Editing an antibody Fv against holo-[acyl-carrier-protein] synthase

The starting design is an antibody Fv modelled against a mostly helical face of holo-[acyl-carrier-protein] synthase from Streptococcus pneumoniae serotype 4.

Target: MIVGHGIDIEELASIESAVTRHEGFAKRVLTAQEMERFTSLKGRRQIEYLAGRWSAKEAFSKAMGTGISKLGFQDLEVLNNERGAPYFSQAPFSGKIWLSISHTDQFVTASVILEENHES

Starting design: VH: QVQLVQSGAEVKKPGASVKVSCKAFGYTFTKYALHWVRQAPGQGLEWVGWIKPKKGDTKYAQKFQGRVTMTRDTSISTAYMELSRLRSDDTAVYYCARGLSPSNPGVLGVWGQGTMVTVSS VL: DIQMTQSPSSVSASVGDRVTIACRASQDIFNFLNWYQQRPGKAPQLLIYAADTLQSGVPSRFSGSGSGTDFTLTINSLQPEDFATYYCQQDLDEPFTFGGGTKLEIK

Backbone model:
């Protein structure tokens, strides 16, 4: 049973500006593992990675609704599986979390669906 | 229960220093950032700086750089703020405040009762 | 430094009224915006963080909205205990600056 859905869209220019102006911004958003990947990337791909993780975490928070009032970006972690698809490796939800991230030249978006397991 | 208890009011002369303490109860002291915020009489809130108690890392607002020192003693779960070369415009209530969570360290979730520091000749 | 501007600086209202308080950041702070309530003679208390998330124990008549540079605190159906001063604060980057405050007074 689907119990939550959230979507987020971000301008890549806004994320790039935040990284440029605020030296701690990426560290506030990314876990240590995410940060290792971030620092290994360059240019546009680096900004797309950070924007994608930001969007995914925002979408997750929206999917959880007002019931998760104490979430921070560091409580959530998004990695890539062996097929390259993004997934939440760390999140305060015990059911299935469906994640999709897409981007254009200017925007990134993420969609999160939360599903509880029901056996009948 | 989580609480922050500050030292009592201080009266100082211009040019002196003051050291305000903030004792933490009911949580793991080293896991949460601790901030200092002041409020002059009839005025708004002004962020002074913060300390991360585990390693003692600090950051101060530029206005206070060179005059403020924030320290802690982890063995007694106590943070300190020392302000030197006091002026009359340093007269204020000084609050300590704890970050809401380790992942929301800049959100001021728990506040001490405040310490009035009066600077007068 | 990121400057935070609140408006109005004061507002008079009656019990039962709906009040809105604005906060503007000098640059994009995303959702790193918090609201505090300070009753006379008391320490401030956290009301809302991350622009729209209510702190535990805060009545549902309080709500926050906005992102980027423009944020709003709304109080629906004012109660006598809501007459206080309200501050916004950004926690994107040090110094974690506050707005100048909005004093909410009984009419």
């Amino acid at each position: 049973m689907i119990v939550g859905h959230g979507i987020d869209i971000e301008e890549l220019a806004s994320i790039e500006s935040a990284v440029t102006r605020h030296e701690g911004f990426a560290k506030r958003v990314l876990t240590a593992q995410e940060m290792e990947r971030f620092t290994s990337l360059k240019g546009r791909r680096q900004i797309e990675y950070l924007a994608g993780r930001w969007s995914a975490k925002e979408a997750f928070s929206k999917a959880m609704g007002t019931g998760i009032s104490k979430l921070g970006f560091q409580d959530l972690e998004v990695l890539n599986n062996e097929r390259g698809a993004p997934y939440f490796s760390q999140a305060p939800f015990s059911g299935k979390i469906w994640l999709s991230i897409s981007h254009t030249d200017q925007f990134v978006t993420a969609s999160v669906i939360l599903e509880e397991n029901h056996e009948s | 229960q989580v609480q922050l208890v500050q030292s009592g009011a201080e009266v100082k002369k211009p040019g002196a220093s003051v050291k305000v303490s903030c004792k933490a109860f009911g949580y793991t002291f080293t896991k949460y950032a601790l901030h200092w915020v002041r409020q002059a009489p009839g005025q708004g809130l002004e962020w002074v700086g913060w300390i991360k108690p585990k390693k003692g890392d600090t950051k101060y607002a530029q206005k206070f750089q060179g005059r403020v020192t924030m320290t802690r003693d982890t063995s007694i779960s106590t943070a300190y703020m020392e302000l030197s070369r006091l002026r009359s415009d340093d007269t204020a209530v000084y609050y300590c405040a704890r970050g809401l969570s380790p992942s929301n360290p800049g959100v001021l979730g728990v506040w001490g009762q405040g310490t009035m520091v009066t600077v007068s000749s | 430094d990121i400057q935070m501007t609140q408006s109005p600086s004061s507002v008079s209202a009656s019990v039962g009224d709906r009040v809105t308080i604005a906060c503007r950041a000098s640059q994009d702070i995303f959702n790193f915006l918090n609201w505090y309530q300070q009753r006379p003679g008391k320490a401030p208390q956290l009301l809302i963080y991350a622009a729209d998330t209510l702190q535990s124990g805060v009545p549902s008549r309080f709500s926050g909205s906005g992102s980027g540079t423009d944020f709003t605190l709304t109080i629906n159906s004012l109660q006598p205990e809501d007459f206080a001063t309200y501050y916004c604060q950004q926690d994107l980057d040090e110094p974690f600056t506050f707005g100048g405050g909005t004093k909410l007074e009984i009419k």

Numbering runs sequentially along each chain, and binder residues are marked heavy or light. The light chain makes most of the contact, with light Phe30 against target Phe25 and Trp54, and light Asp91 in a salt bridge with target Arg28. Every structure and outcome here is a computed prediction, not a measurement. Each variant is made from the best design so far, called the baseline.

Light F30S replaces the ring lying against target Ser14, Ile15, Ala18, Phe25 and Trp54. This variant is predicted to stick far worse than the baseline. No reliable pose emerges, probably because serine cannot cover that largely hydrophobic patch.

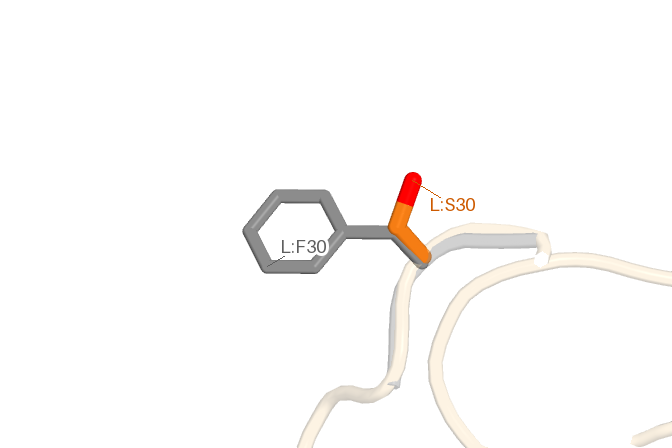
Light F30S, old side chain gray and new orange, with no target residue (blue in other close-ups) near enough to draw. These views use one predicted model apiece and draw its polar contacts as dashes; some don't hold up in repeat predictions, and the text doesn't count them.

Light Q55D and S56H change two residues that graze target Lys70. The modelled grip tightens, and both edits are kept. Light Asp55 still grazes that lysine and light His56 has no steady contact, while heavy Leu100 and Ser103 now meet target Lys70 and Gly72, respectively. Negative charge near the lysine may help, but neither edit is tested alone.

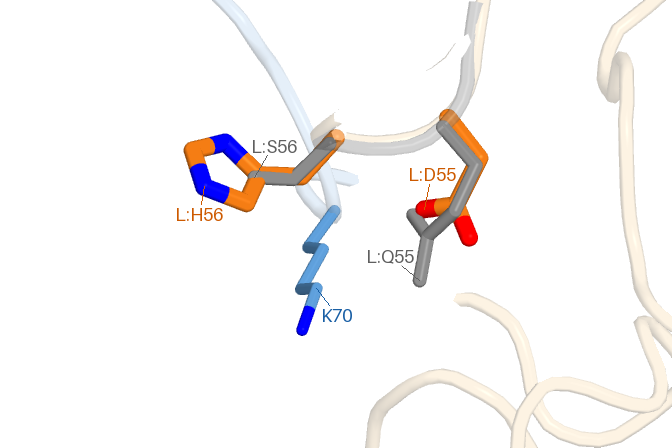
Light Q55D and S56H with target Lys70.

Light F32K removes a ring resting on target Arg28, Trp54 and Phe73. Variant and baseline are predicted to bind about equally, so the baseline stays. The lysine only brushes target Trp54 and the pose changes, so the tie need not mean that it does the ring's job.

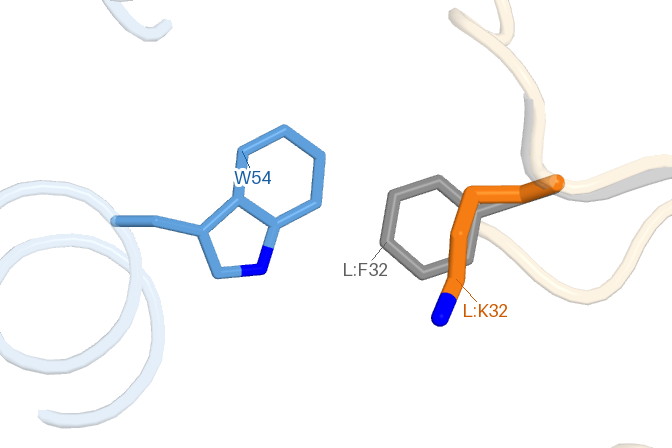
Light F32K with target Trp54.

Heavy S103N alters a serine that touches target Gly72 and hydrogen-bonds to Asp75. Computed binding worsens sharply. There is no dependable pose to explain why, though the larger amide may fit poorly in this version of the loop.

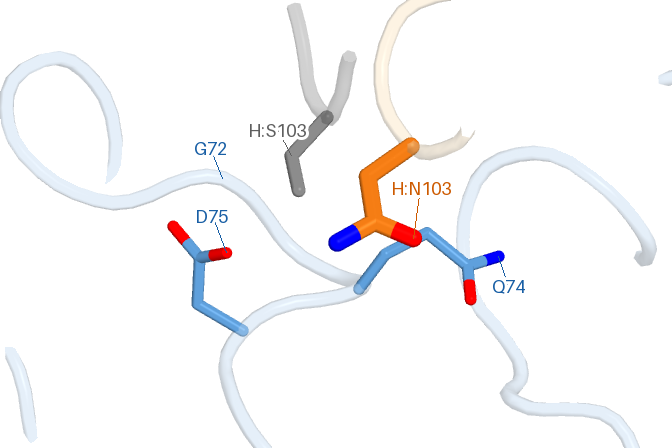
Heavy S103N with target Gly72, Gln74 and Asp75.

Heavy N104W, light D28Q and light N31H replace residues that hydrogen-bond to the target's Leu71 backbone, Ser14 and Glu58, respectively. With these introduced, binding is expected to improve greatly, and all three are carried forward. Heavy Trp104 lies on target Ile68 and Ser69 and bonds to the Ser69 and Leu71 backbones. Light His31 keeps the bond to target Glu58 and adds packing against Ile68 and Phe73, while light Gln28 only skims target Ser14. Light Thr53 also gains a bond to target Ser69. The new rings plausibly bury more surface, though the credit belongs to the set.

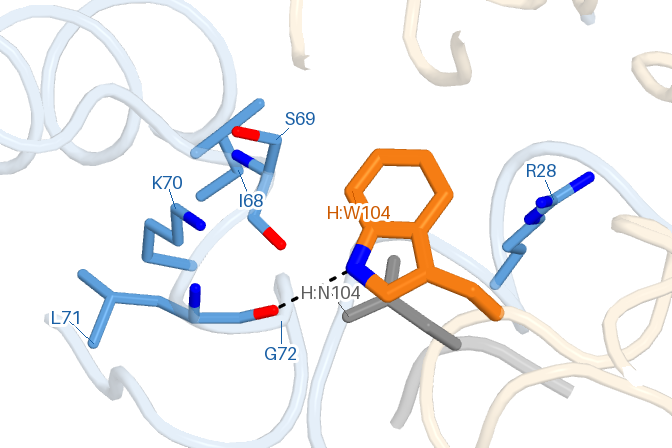
Heavy N104W with target Ile68, Ser69 and Leu71.

Light F30M and Y49T remove two rings, the first on the patch around target Phe25, the second touching target Ser69 and bonding to its backbone. The variant is predicted to hold far less well than the baseline. It finds no trustworthy pose, and either lost ring could be responsible.

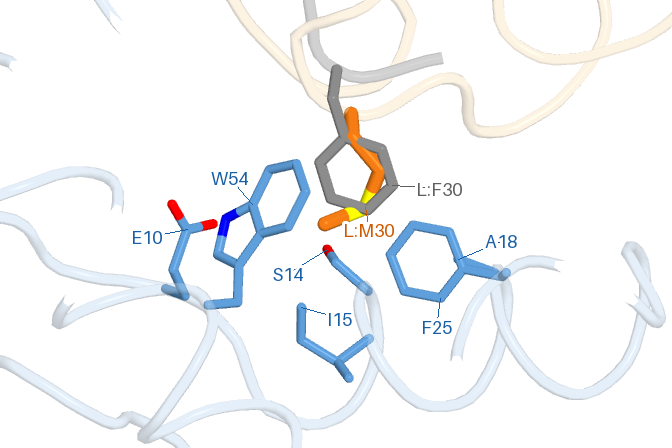
Light F30M with target Ile15, Phe25 and Trp54.

Heavy S103N is now paired with light E94D. Here the serine only brushes target Leu71, Gly72 and Asp75, and the glutamate has no steady contact. The computed grip tightens, and both edits join the baseline. Heavy Asn103 rests on target Gly72 and bonds to Asp75, while light Asp94 still lacks a steady partner. The contrast with the earlier S103N variant may reflect the neighbouring heavy Trp104 or the accompanying edit.

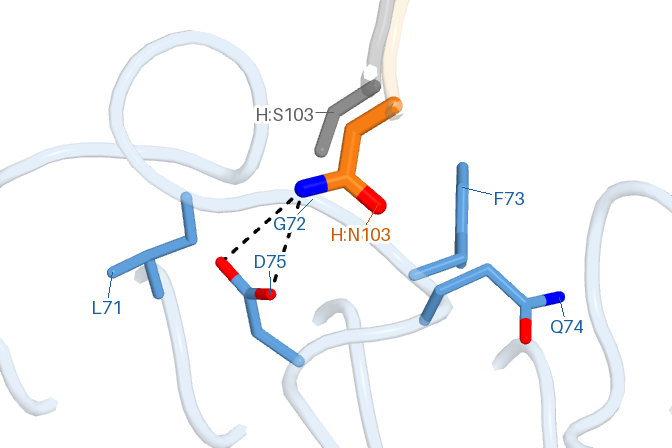
Heavy S103N with target Leu71, Gly72 and Asp75.

Light A50N replaces a methyl group sitting against target Ser69. Set against the baseline, the variant is predicted to bind tighter and is adopted. The asparagine keeps the packing and adds a hydrogen bond to that serine, a likely source of the gain. Heavy Asn103 also reaches the target's Leu71 backbone, and heavy Trp104 meets target Phe73.

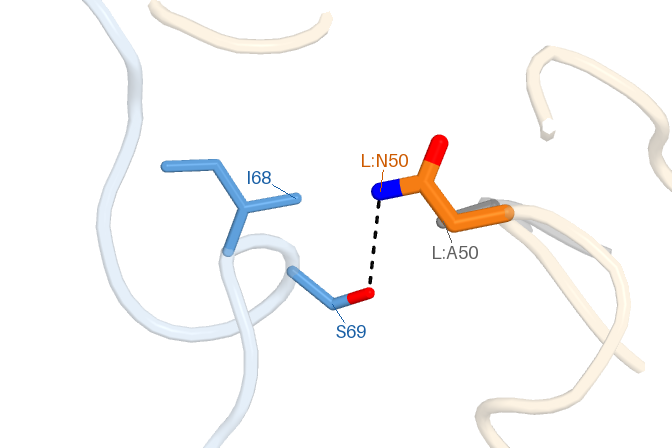
Light A50N with target Ile68 and Ser69.

Heavy K31D changes a residue without steady contact, while light L92F changes one that touches target His22 and Phe25 and bonds through its backbone to Arg28. Predicted binding falls steeply. In an altered pose, light Phe92 meets target Ala18 and makes a backbone bond to His22, and heavy Asp31 remains unengaged. The ring may be too bulky for the leucine's place.

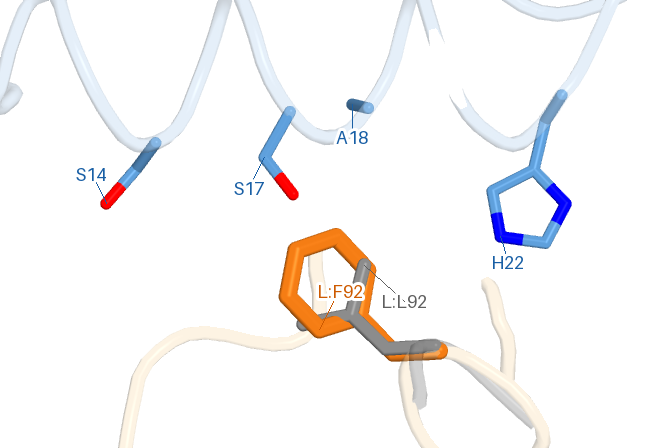
Light L92F with target Ala18 and His22.

Light Q27Y and T53W replace hydrogen-bond partners of target His22 and Ser69, respectively. If both are introduced, binding is expected to weaken greatly. The tyrosine turns to target Ser17 and Arg21, and the tryptophan to target Ser61 and Thr66. Heavy Trp104 loses its bond to target Ser69, suggesting that the added bulk disturbs neighbouring contacts.

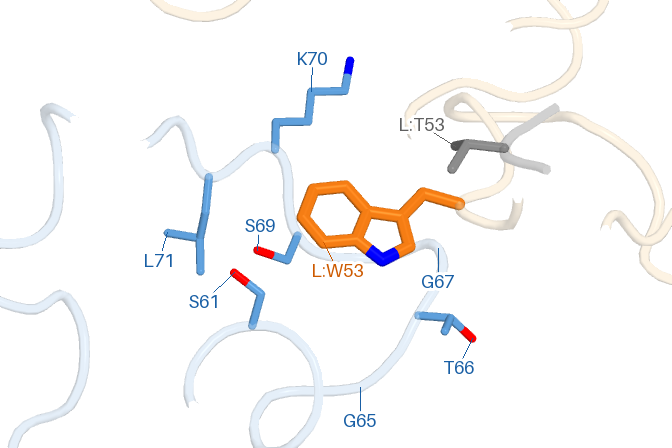
Light T53W with target Ser61, Thr66 and Ser69.

Heavy N103S and W104M change the pair holding the target stretch from Ile68 to Asp75. The resulting binder is predicted to stick much worse than the baseline. The serine touches target Gln74, the methionine scarcely reaches target Ser69, and light Asn50 loses its bond there. A flexible chain probably substitutes poorly for the broad indole.

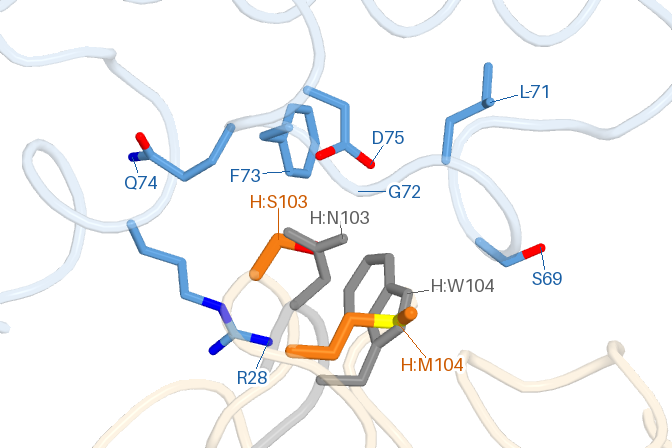
Heavy N103S and W104M with target Ser69 and Gln74.

Heavy N103S and light N50A remove amides, the first bonded to target Leu71 and Asp75, the second to target Ser69. The modelled grip loosens. The serine makes only glancing contacts, and the alanine touches target Ser69 without bonding. The missing hydrogen bonds are a plausible cause.

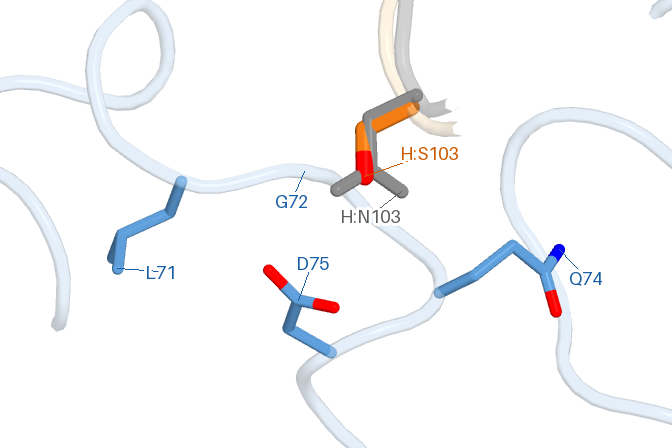
Heavy N103S with target Leu71, Gly72 and Asp75.

Heavy W104L replaces the residue covering target Ile68, Ser69 and Phe73. Compared with the baseline, this variant is predicted to bind far more weakly. Leucine shifts to target Lys70, Leu71 and Gly72, and light His31 loses its bond to target Glu58. This single edit suggests that hydrophobicity is insufficient without tryptophan's shape or hydrogen bonding.

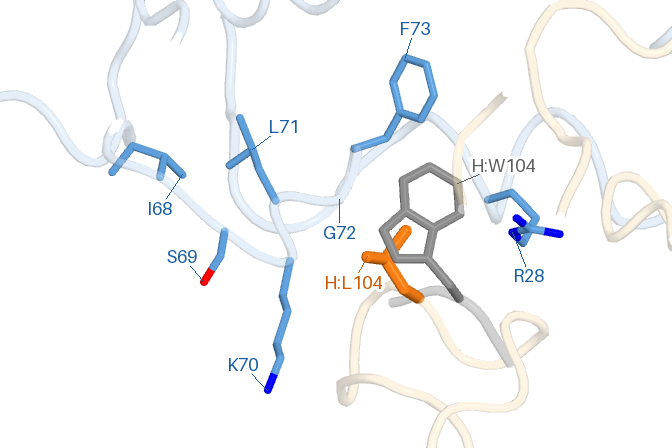
Heavy W104L with target Lys70, Leu71 and Gly72.

Heavy N103S alone removes the amide that touches target Gly72 and bonds to Leu71 and Asp75. Computed binding roughly holds, and the baseline is retained. The serine only skims those residues, but heavy Trp104 picks up a bond to the target's Leu71 backbone, perhaps compensating. This points to light N50A and heavy W104M as the costly edits in the earlier pairs.

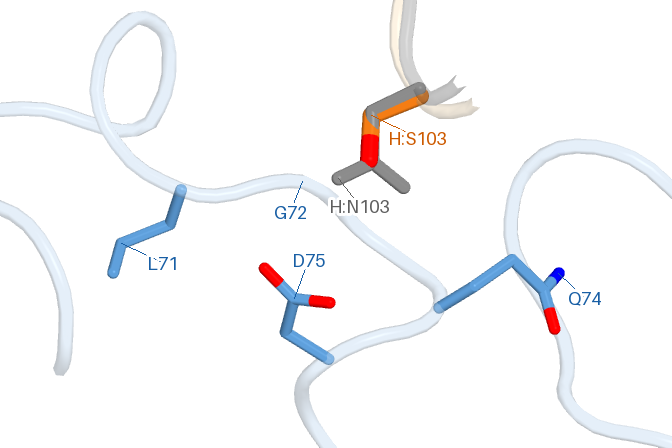
Heavy N103S with target Leu71, Gly72 and Asp75.

Heavy W104G, light Q28D and light H31K alter residues contacting the target around Ser69, Ser14 and Glu58, respectively. Together they are expected to weaken binding severely. No convincing pose forms. Losing the indole could be enough, although the three effects cannot be separated.

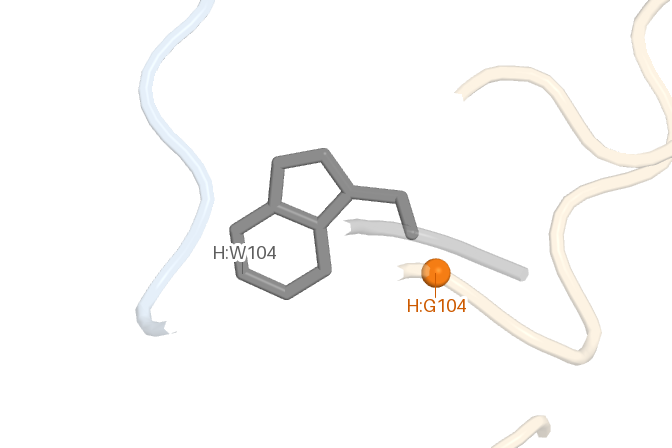
Heavy W104G, with no target residue near enough to draw.

Light Q28H and D93Y replace hydrogen-bond partners of target Ser14 and His22, respectively. The binder bearing them is predicted to hold far worse than the baseline. Its placement is uncertain, so crowding by the new rings is only a guess.

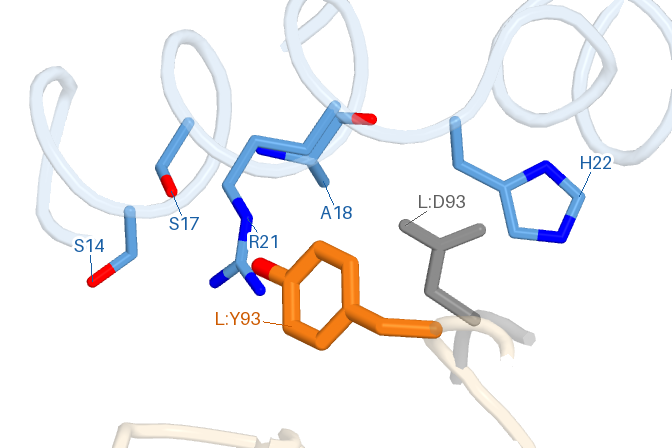
Light D93Y with target Ala18, Arg21 and His22.

Heavy W104Q and light H31N exchange rings for amides, the first on target Ile68, Ser69 and Phe73, the second at target Trp54 and Glu58. The predicted grip loosens greatly. Glutamine still bonds to the target's Ser69 backbone but loses the packing, and asparagine makes only faint contacts. That backbone bond apparently cannot make up for the lost rings.

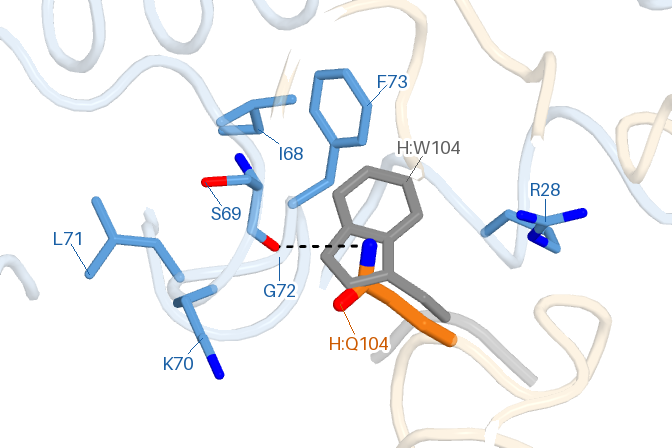
Heavy W104Q with target Ile68, Ser69 and Phe73.

Light Y49E and L54Y change a tyrosine against target Ser69 and a leucine grazing target Lys70. The variant is computed to bind more weakly than the baseline. The glutamate still touches target Ser69, and the new tyrosine has no steady partner. Light Asn50 loses its bond to that serine and light Thr53 its packing, which may explain the decline.

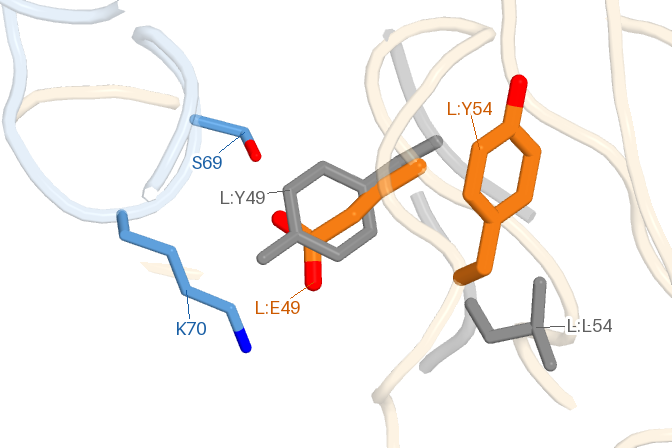
Light Y49E and L54Y with target Ser69 and Lys70.

Light F32E puts an acid in place of the ring on target Arg28 and Trp54. Predicted binding worsens greatly, with no reliable pose. The nearby arginine might seem to favor glutamate, yet lysine fared better on an earlier baseline, and the contacts do not explain the difference.

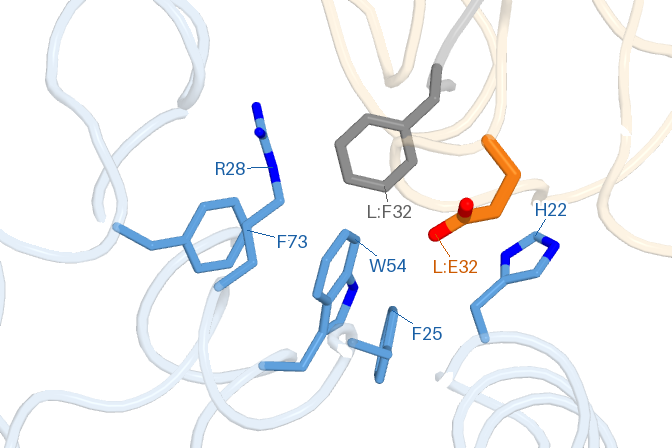
Light F32E with target Arg28, Trp54 and Phe73.

The best design carries heavy S103N and N104W with light D28Q, N31H, A50N, Q55D, S56H and E94D. It is predicted to bind far better than the start, with a confidently modelled interface.

Final design: VH: QVQLVQSGAEVKKPGASVKVSCKAFGYTFTKYALHWVRQAPGQGLEWVGWIKPKKGDTKYAQKFQGRVTMTRDTSISTAYMELSRLRSDDTAVYYCARGLSPNWPGVLGVWGQGTMVTVSS VL: DIQMTQSPSSVSASVGDRVTIACRASQQIFHFLNWYQQRPGKAPQLLIYNADTLDHGVPSRFSGSGSGTDFTLTINSLQPEDFATYYCQQDLDDPFTFGGGTKLEIK

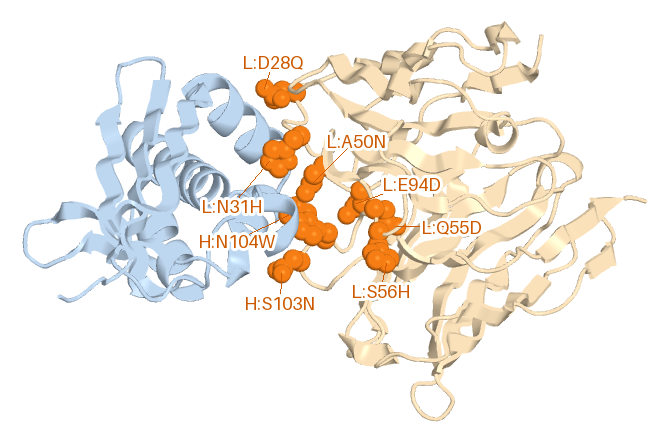
The final complex, target pale blue and binder pale orange, with changed side chains as orange spheres.

The predictions favor aromatic cover on two target patches: light Phe30 against Ile15, Ala18, Phe25 and Trp54, and heavy Trp104 against Ile68, Ser69 and Phe73. Around these, they favor modestly sized polar partners, most clearly light Asn50 at target Ser69. The favored design also pairs light Thr53 with that serine, light His31 with target Glu58, light Gln27 and Asp93 with target His22, and light Asp91 with target Arg28, though none is tested alone. Heavy position 103 accepts serine or asparagine in the final setting.

The models disfavor shrinking either aromatic anchor or placing an acid at light position 32. Larger rings at light positions 27, 53, 92 and 93 also look unfavorable, although that evidence comes only from combined edits.